# A nanobody against a bacterial phosphoribosyltransferase domain

The nanobody covered a surface of loops and short helical stretches on a bacterial phosphoribosyltransferase domain-containing protein, where aliphatic and aromatic side chains lay beside polar and acidic ones.

Target sequence: MGREPELPARFADRWEAGRLLAERVARLDLRAPVVLGLPRGGIPIARAIADRLAVPAEAFVARKIGVPGFPEFGIAAIAEGLDEVVLSPQAGALGFDAGQLAPLAVAERQELERRVAVYRGDRALPDMRGREVVIADDGLATGVTARAALRAVRRRAPSRLVFAAPACAPDSVADLIAGGVADDVVYLLAPDGFEAVGEWYDDFRQLSDADVVRLLSG

Starting nanobody: EVQVVESGGGLVQPGGSLRLSCAASGFTYTRYTNIWAWYRQAPGNQHERVAIIFSSGYTHYPDSVKGRFTISRDNAKNTGYLQMNSLKSEDTAVYYCARVRLELRRNKVYDYWGQGTQVTVSS

The two are predicted to dock like this:
């Protein structure tokens, strides 16, 4: 019986985290999966997974709407291929409904469309019907961005839908599993003291659009 | 101990104005706890949020009061306010102040309500 390698308490950067996560994703024994990263931060994670699995990586754009003044607390999200705004339960607790959030999503929809054009250009998304699909991000905080992306991809009829992120809030992992939003969730750390994704990385610098395009080429 | 106490309610004629105040205590001041809301409840109805102000200063009002009601706050006094202008009989309700605290770790929203203050708009 083999033992898993020891995990660091914190990751040096997204590349280290992605390489470690890729080994766990590989244990699912997926057959030529489609690997999607949620930009920007999820792209190095997706690149590492895709390299390990010998498949291409592609961007799948989702955008979070956070509480004004508390952007890491997500209340809604949008994703490419999905017209509606996806609400978190916390949106209801704050008294928002979809109609009230639609104006807040306008600027995010514009940025989403810009990013799709920049990251994918003339390329189409891979055909996902009947395929196993991995959606990767650099972390899972409230989970609303992941939920929007997962719902959008589910509509493309994959045979299996996996969410993967190195550092996750434990309650958010439980919520994705319990809700059946993903078929599997793969992670490295789910610490009780989780407050923000960036706290689990030594280097968490913001990626540029050029960084994303470069990583997708490779 | 968190306490929230409203004041400033009363009887006012249609077209009149009224300013509600909300004194809060027991909060540790952070950018994540500086969210204020006002709700109202008329007999037989559910609570309706009539204003919210976030840490950033972003505000939201339902159509029923937009343009007539203004939420504000004074961080130094730990006090929230609701200015109500052009009052109508349908604005008659008990008005509640709420302070909102966000907790990322547990993915929770907590709110702390006062006891309410009656506003009556009547000839």

All structures were predicted, and every binding outcome was computed from them rather than measured. Each mutant was compared with the template, the best design so far. Numbering is sequential along each chain and follows no antibody scheme.

## Y32W/I35M/S55W

The Y32W/I35M/S55W mutant's predicted affinity fell sharply. In the template, binder Tyr32 rested against target Phe70, while binder Ile35 and Ser55 only grazed the same loop. Two tryptophans may have crowded this edge, but the mutant could not be placed reliably.

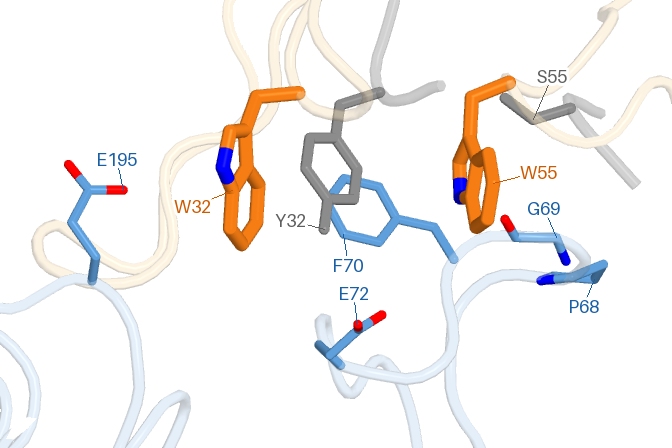
Y32W and S55W near target Pro68, Gly69 and Phe70, with old side chains gray, new ones orange and target residues blue. Dashes in these pictures mark polar contacts in a single prediction; a bond that most other predictions lack is treated as absent in the text.

## L102I/L104Y

Given L102I/L104Y, the nanobody was expected to bind far worse. The two CDR3 leucines had shared target Phe73, with binder Leu102 also reaching target Val67, Phe70 and Leu94. No dependable pose emerged; altered branching or added bulk may have spoiled the fit.

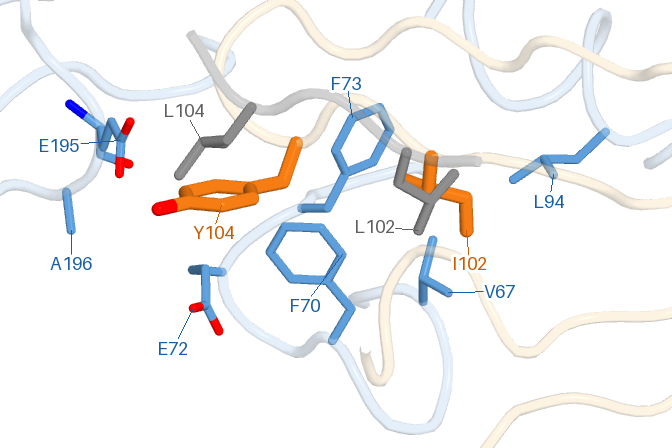
L102I and L104Y, laid onto the template's pose, near target Phe70, Glu72 and Phe73.

## H60Y/K108R/D111F

The H60Y/K108R/D111F mutant bound better in the model and became the template. Binder His60 had met target Gln100, whereas tyrosine lay against target Pro68 and Phe96. Binder Asp111 had lacked a steady partner, but phenylalanine covered target Ala93 and Leu94. Binder position 108 remained peripheral.

Burial of nonpolar surface by either ring plausibly helped. The pose also shifted, adding framework hydrogen bonds to the target backbone and removing one between binder Arg105 and target Asp192.

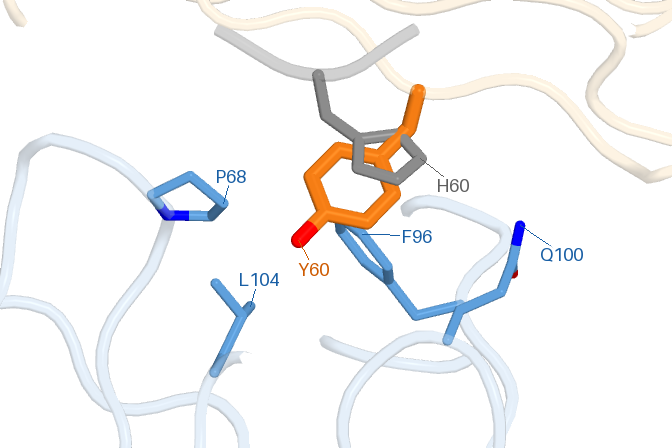
H60Y beside target Pro68, Phe96 and Gln100.

## F54I/L102K/N107L

Computed affinity dropped steeply with F54I/L102K/N107L, and no trustworthy pose was found. Binder Phe54 and Leu102 had covered hydrophobic surface around target Val67, while binder Asn107 had hydrogen-bonded to target Gly74 and Thr142. Losing a ring, burying a charge or removing a polar amide could each have been costly.

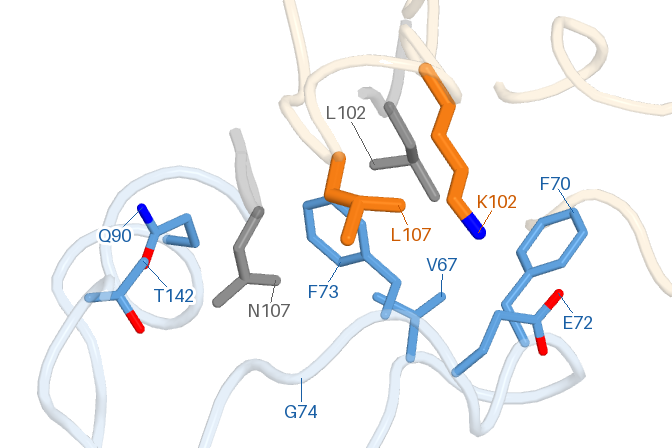
N107L and L102K, laid onto the template's pose, near target Phe73, Gly74 and Thr142.

## Y58W/L104P/R106K

With Y58W/L104P/R106K, the nanobody was predicted to bind better, and all three mutations were kept. Binder Tyr58 had engaged only target Pro68; the larger tryptophan also reached target Val67, Phe96 and Leu104 in a shifted pose. The binder's new Pro104 and Lys106 made only glancing contacts, giving up their predecessors' packing on target Glu72, Phe73 and Glu195. The indole was therefore the likeliest contributor, though it was not tested alone.

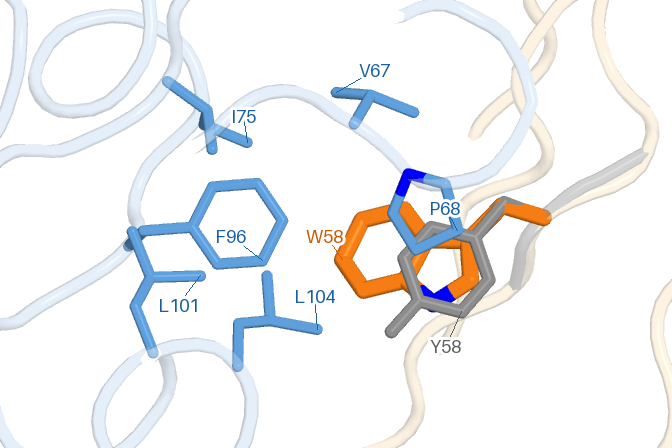
Y58W among target Val67, Pro68, Phe96 and Leu104, with the old binder laid onto the new pose.

## N107H/R108F/V109F

The N107H/R108F/V109F mutant was modelled as binding far worse. Binder Asn107 had by now formed hydrogen bonds to target Ser172 and Asp175, which histidine abandoned to lie against target Phe73 and Thr142. Binder Phe109 traded target Ala93 for Val67, which binder Trp58 lost, and binder Phe108 hardly engaged. The added rings apparently could not repay the lost polar bonds.

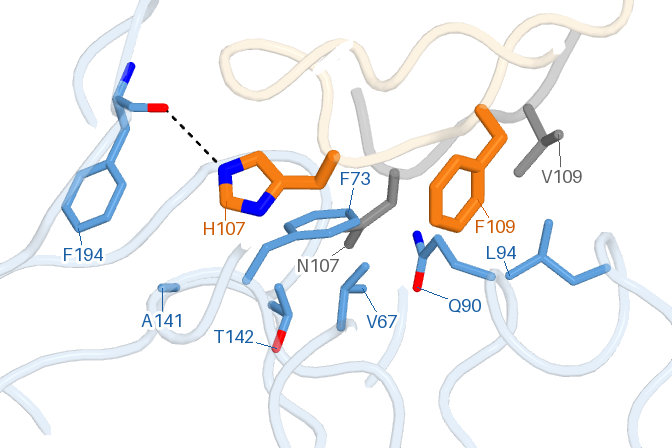
N107H and V109F near target Val67, Phe73, Gln90 and Thr142.

## I52V/L102M/F111L

The predicted affinity of I52V/L102M/F111L was much lower. Binder Ile52 and Phe111 had both touched target Leu94, and binder Leu102 had met target Phe73. Smaller side chains may have left target Leu94 poorly covered, but there was no reliable pose to confirm this.

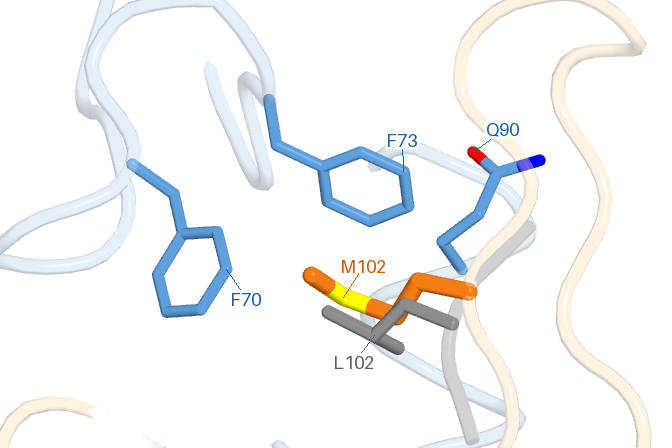
L102M near target Phe70, Phe73 and Gln90.

## S55L/L102W/R108L

Given S55L/L102W/R108L, the nanobody was expected to bind about as well, and the template stayed. Binder Trp102 spread from target Phe73 to Val67, Ile75, Gln90 and Leu94, binder Leu55 settled on target Phe70, and binder Leu108 remained marginal. Losses elsewhere, including binder Phe54's contact with target Phe96, may have offset these gains.

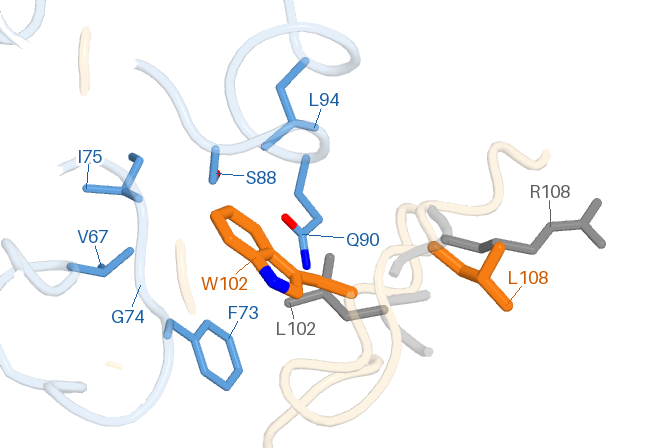
L102W and R108L near target Phe73, Ile75, Gln90 and Leu94.

## S56V/Y60H/N107S

The S56V/Y60H/N107S mutant bound worse in the prediction, and its pose shifted. Lacking a hydroxyl, binder Val56 lost the hydrogen bond to the backbone of target Pro68. The shorter Ser107 of the binder no longer bonded to target Ser172 and Asp175. Binder His60 kept tyrosine's partners, so the polar losses seemed the likelier cause.

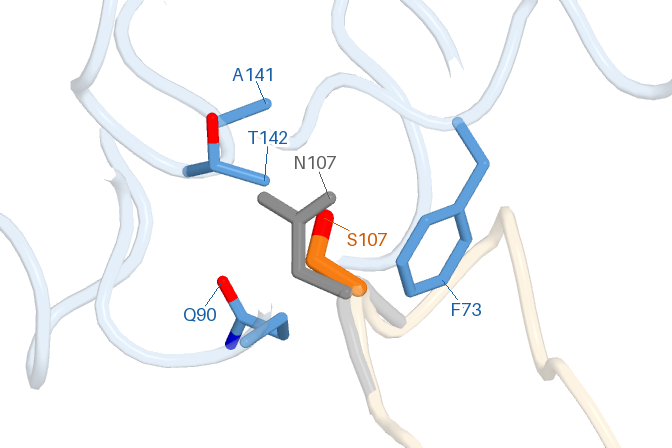
N107S near target Gln90 and Thr142, with the old binder laid onto the new pose.

## R101P/E103N

Predicted affinity rose with R101P/E103N, which became the template. Local contacts did not explain this: binder position 101 had no steady partner before or after, and position 103 kept its backbone hydrogen bond to target Gln90. Proline may have favored a useful CDR3 conformation. Elsewhere, binder Ile52 gained target Phe96, while binder Arg31 lost a salt bridge to target Glu72.

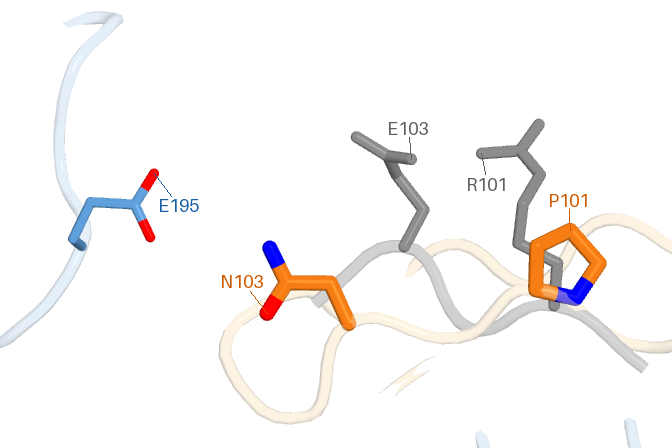
R101P and E103N, shown with target Glu195.

## W58Y/R108K

On receiving W58Y/R108K, the nanobody was predicted to bind far worse. The pose moved, and binder Tyr58 retained target Pro68 but lost Val67, Phe96 and Leu104. Since binder position 108 scarcely touched the target in either form, the smaller ring was probably responsible.

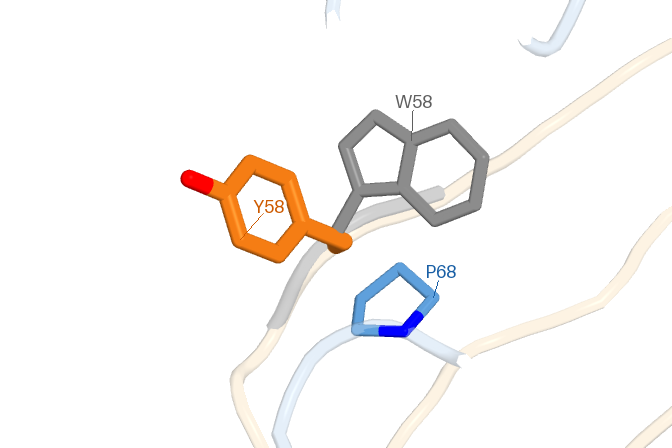
W58Y beside target Pro68, with the old binder laid onto the new pose.

## Y60L/K106S/N107T

The Y60L/K106S/N107T mutant bound much more weakly in the model. Binder Lys106 had formed a salt bridge with target Glu195 and a hydrogen bond to the backbone of target Phe194; serine made neither. Binder Thr107 kept the bond to target Asp175 but lost those to Thr142 and Ser172, and binder Leu60 lost target Gln100. The thinner polar network offered a plausible explanation.

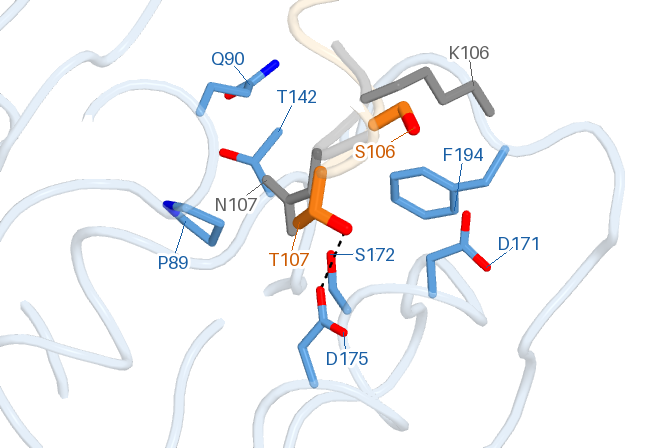
K106S and N107T near target Thr142, Ser172, Asp175 and Phe194.

## W58Y/Y60S/K106R

Computed affinity decreased greatly with W58Y/Y60S/K106R. Binder Tyr58 held only target Pro68, and binder Ser60 only target Phe96. Binder Arg106 preserved the positive charge but not lysine's bonds, suggesting that geometry mattered as well as charge.

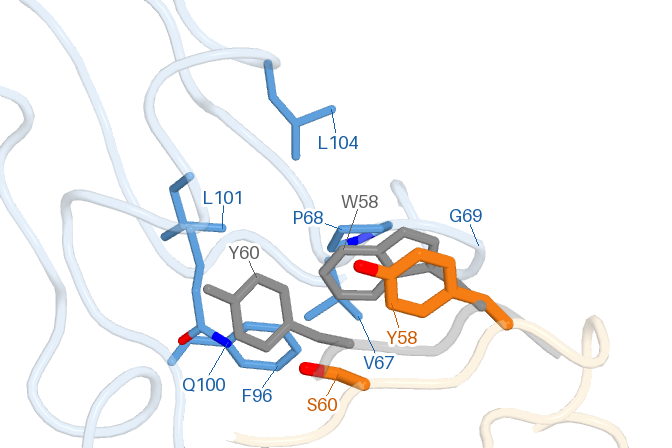
W58Y and Y60S near target Pro68, Phe96 and Gln100.

## W58Y/V109P/F111L

With W58Y/V109P/F111L, much weaker binding was expected. Binder Tyr58 lost only target Phe96 this time, while binder Leu111 left target Ala93 and merely brushed Leu94. Binder Pro109 gained target Leu94, apparently too little to make up for the reduced aromatic coverage.

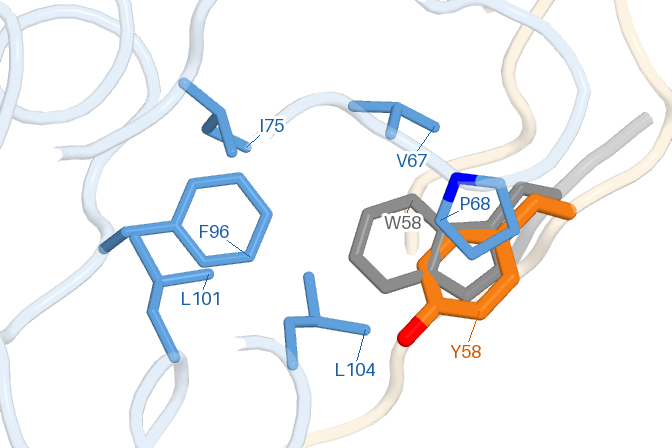
W58Y among target Val67, Pro68, Phe96 and Leu104.

## W58T/N103T

The W58T/N103T mutant was predicted to bind far worse. Binder Thr58, probably too small to span the hydrophobic patch, only skimmed target Pro68. The pose shifted, and binder position 103 lost its backbone hydrogen bond to target Gln90.

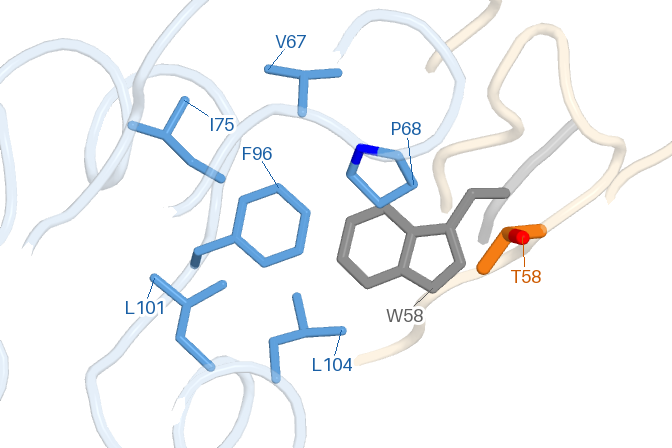
W58T near target Val67, Pro68, Phe96 and Leu104.

## F54A/K106R

The modelled affinity of F54A/K106R fell sharply. Binder Phe54 had joined target Val67, Phe73, Leu94 and Phe96, so alanine probably left a cavity. Arginine may also have disturbed the salt bridge to target Glu195, but no credible pose showed either effect.

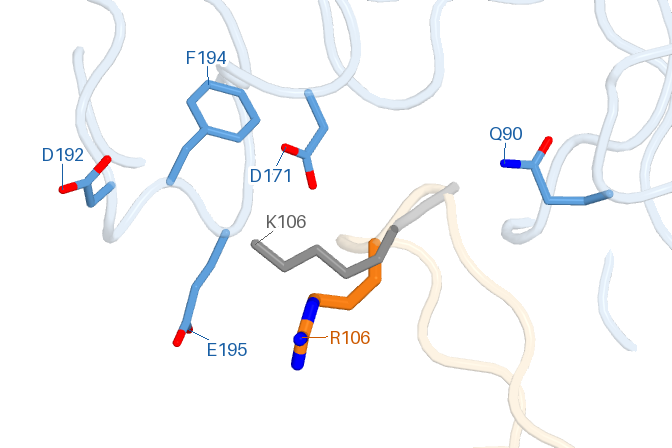
K106R near target Gln90, Phe194 and Glu195.

## What the predictions favored

The best design was the R101P/E103N mutant, which also carried H60Y/K108R/D111F and Y58W/L104P/R106K. Its interface was confidently modelled, and it was predicted to bind far better than the starting nanobody.

Final sequence: EVQVVESGGGLVQPGGSLRLSCAASGFTYTRYTNIWAWYRQAPGNQHERVAIIFSSGWTYYPDSVKGRFTISRDNAKNTGYLQMNSLKSEDTAVYYCARVPLNPRKNRVYFYWGQGTQVTVSS

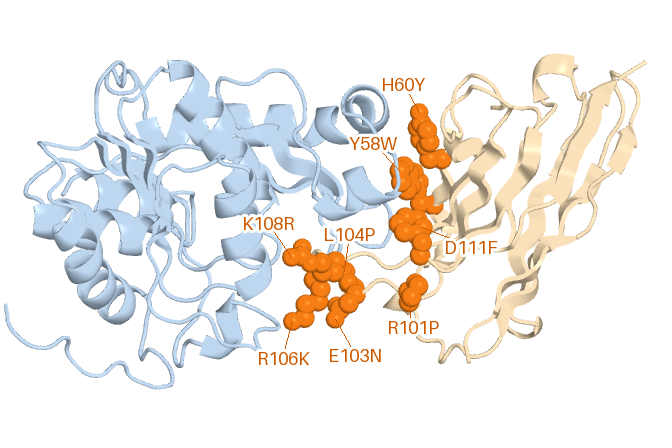
The final complex, with the target pale blue, the binder pale orange and side chains differing from the start as orange spheres.

Because mutations always came in groups, preferences at single positions remained inferences. The predictions favored aromatic cover for the target's hydrophobic surface: binder Phe54, Trp58 and Tyr60 around target Phe96, and binder Phe111 over target Ala93 and Leu94, supported by binder Ile52 and Val109. Binder position 102, facing target Phe73, suited leucine and tolerated tryptophan.

Around this core they favored well-placed polar groups: binder Ser56 at the backbone of target Pro68, binder Lys106 at target Glu195, and binder Asn107 among target Thr142, Ser172 and Asp175. Framework Tyr39 and Arg49 bonded to the backbone of target Leu94, and the proline-bearing CDR3 offered its own backbone to target Gln90.

The changes to avoid, by these predictions, were smaller side chains at binder positions 54, 58, 60 and 111, a charge at 102, and replacement of binder Lys106 or Asn107, even by similar residues.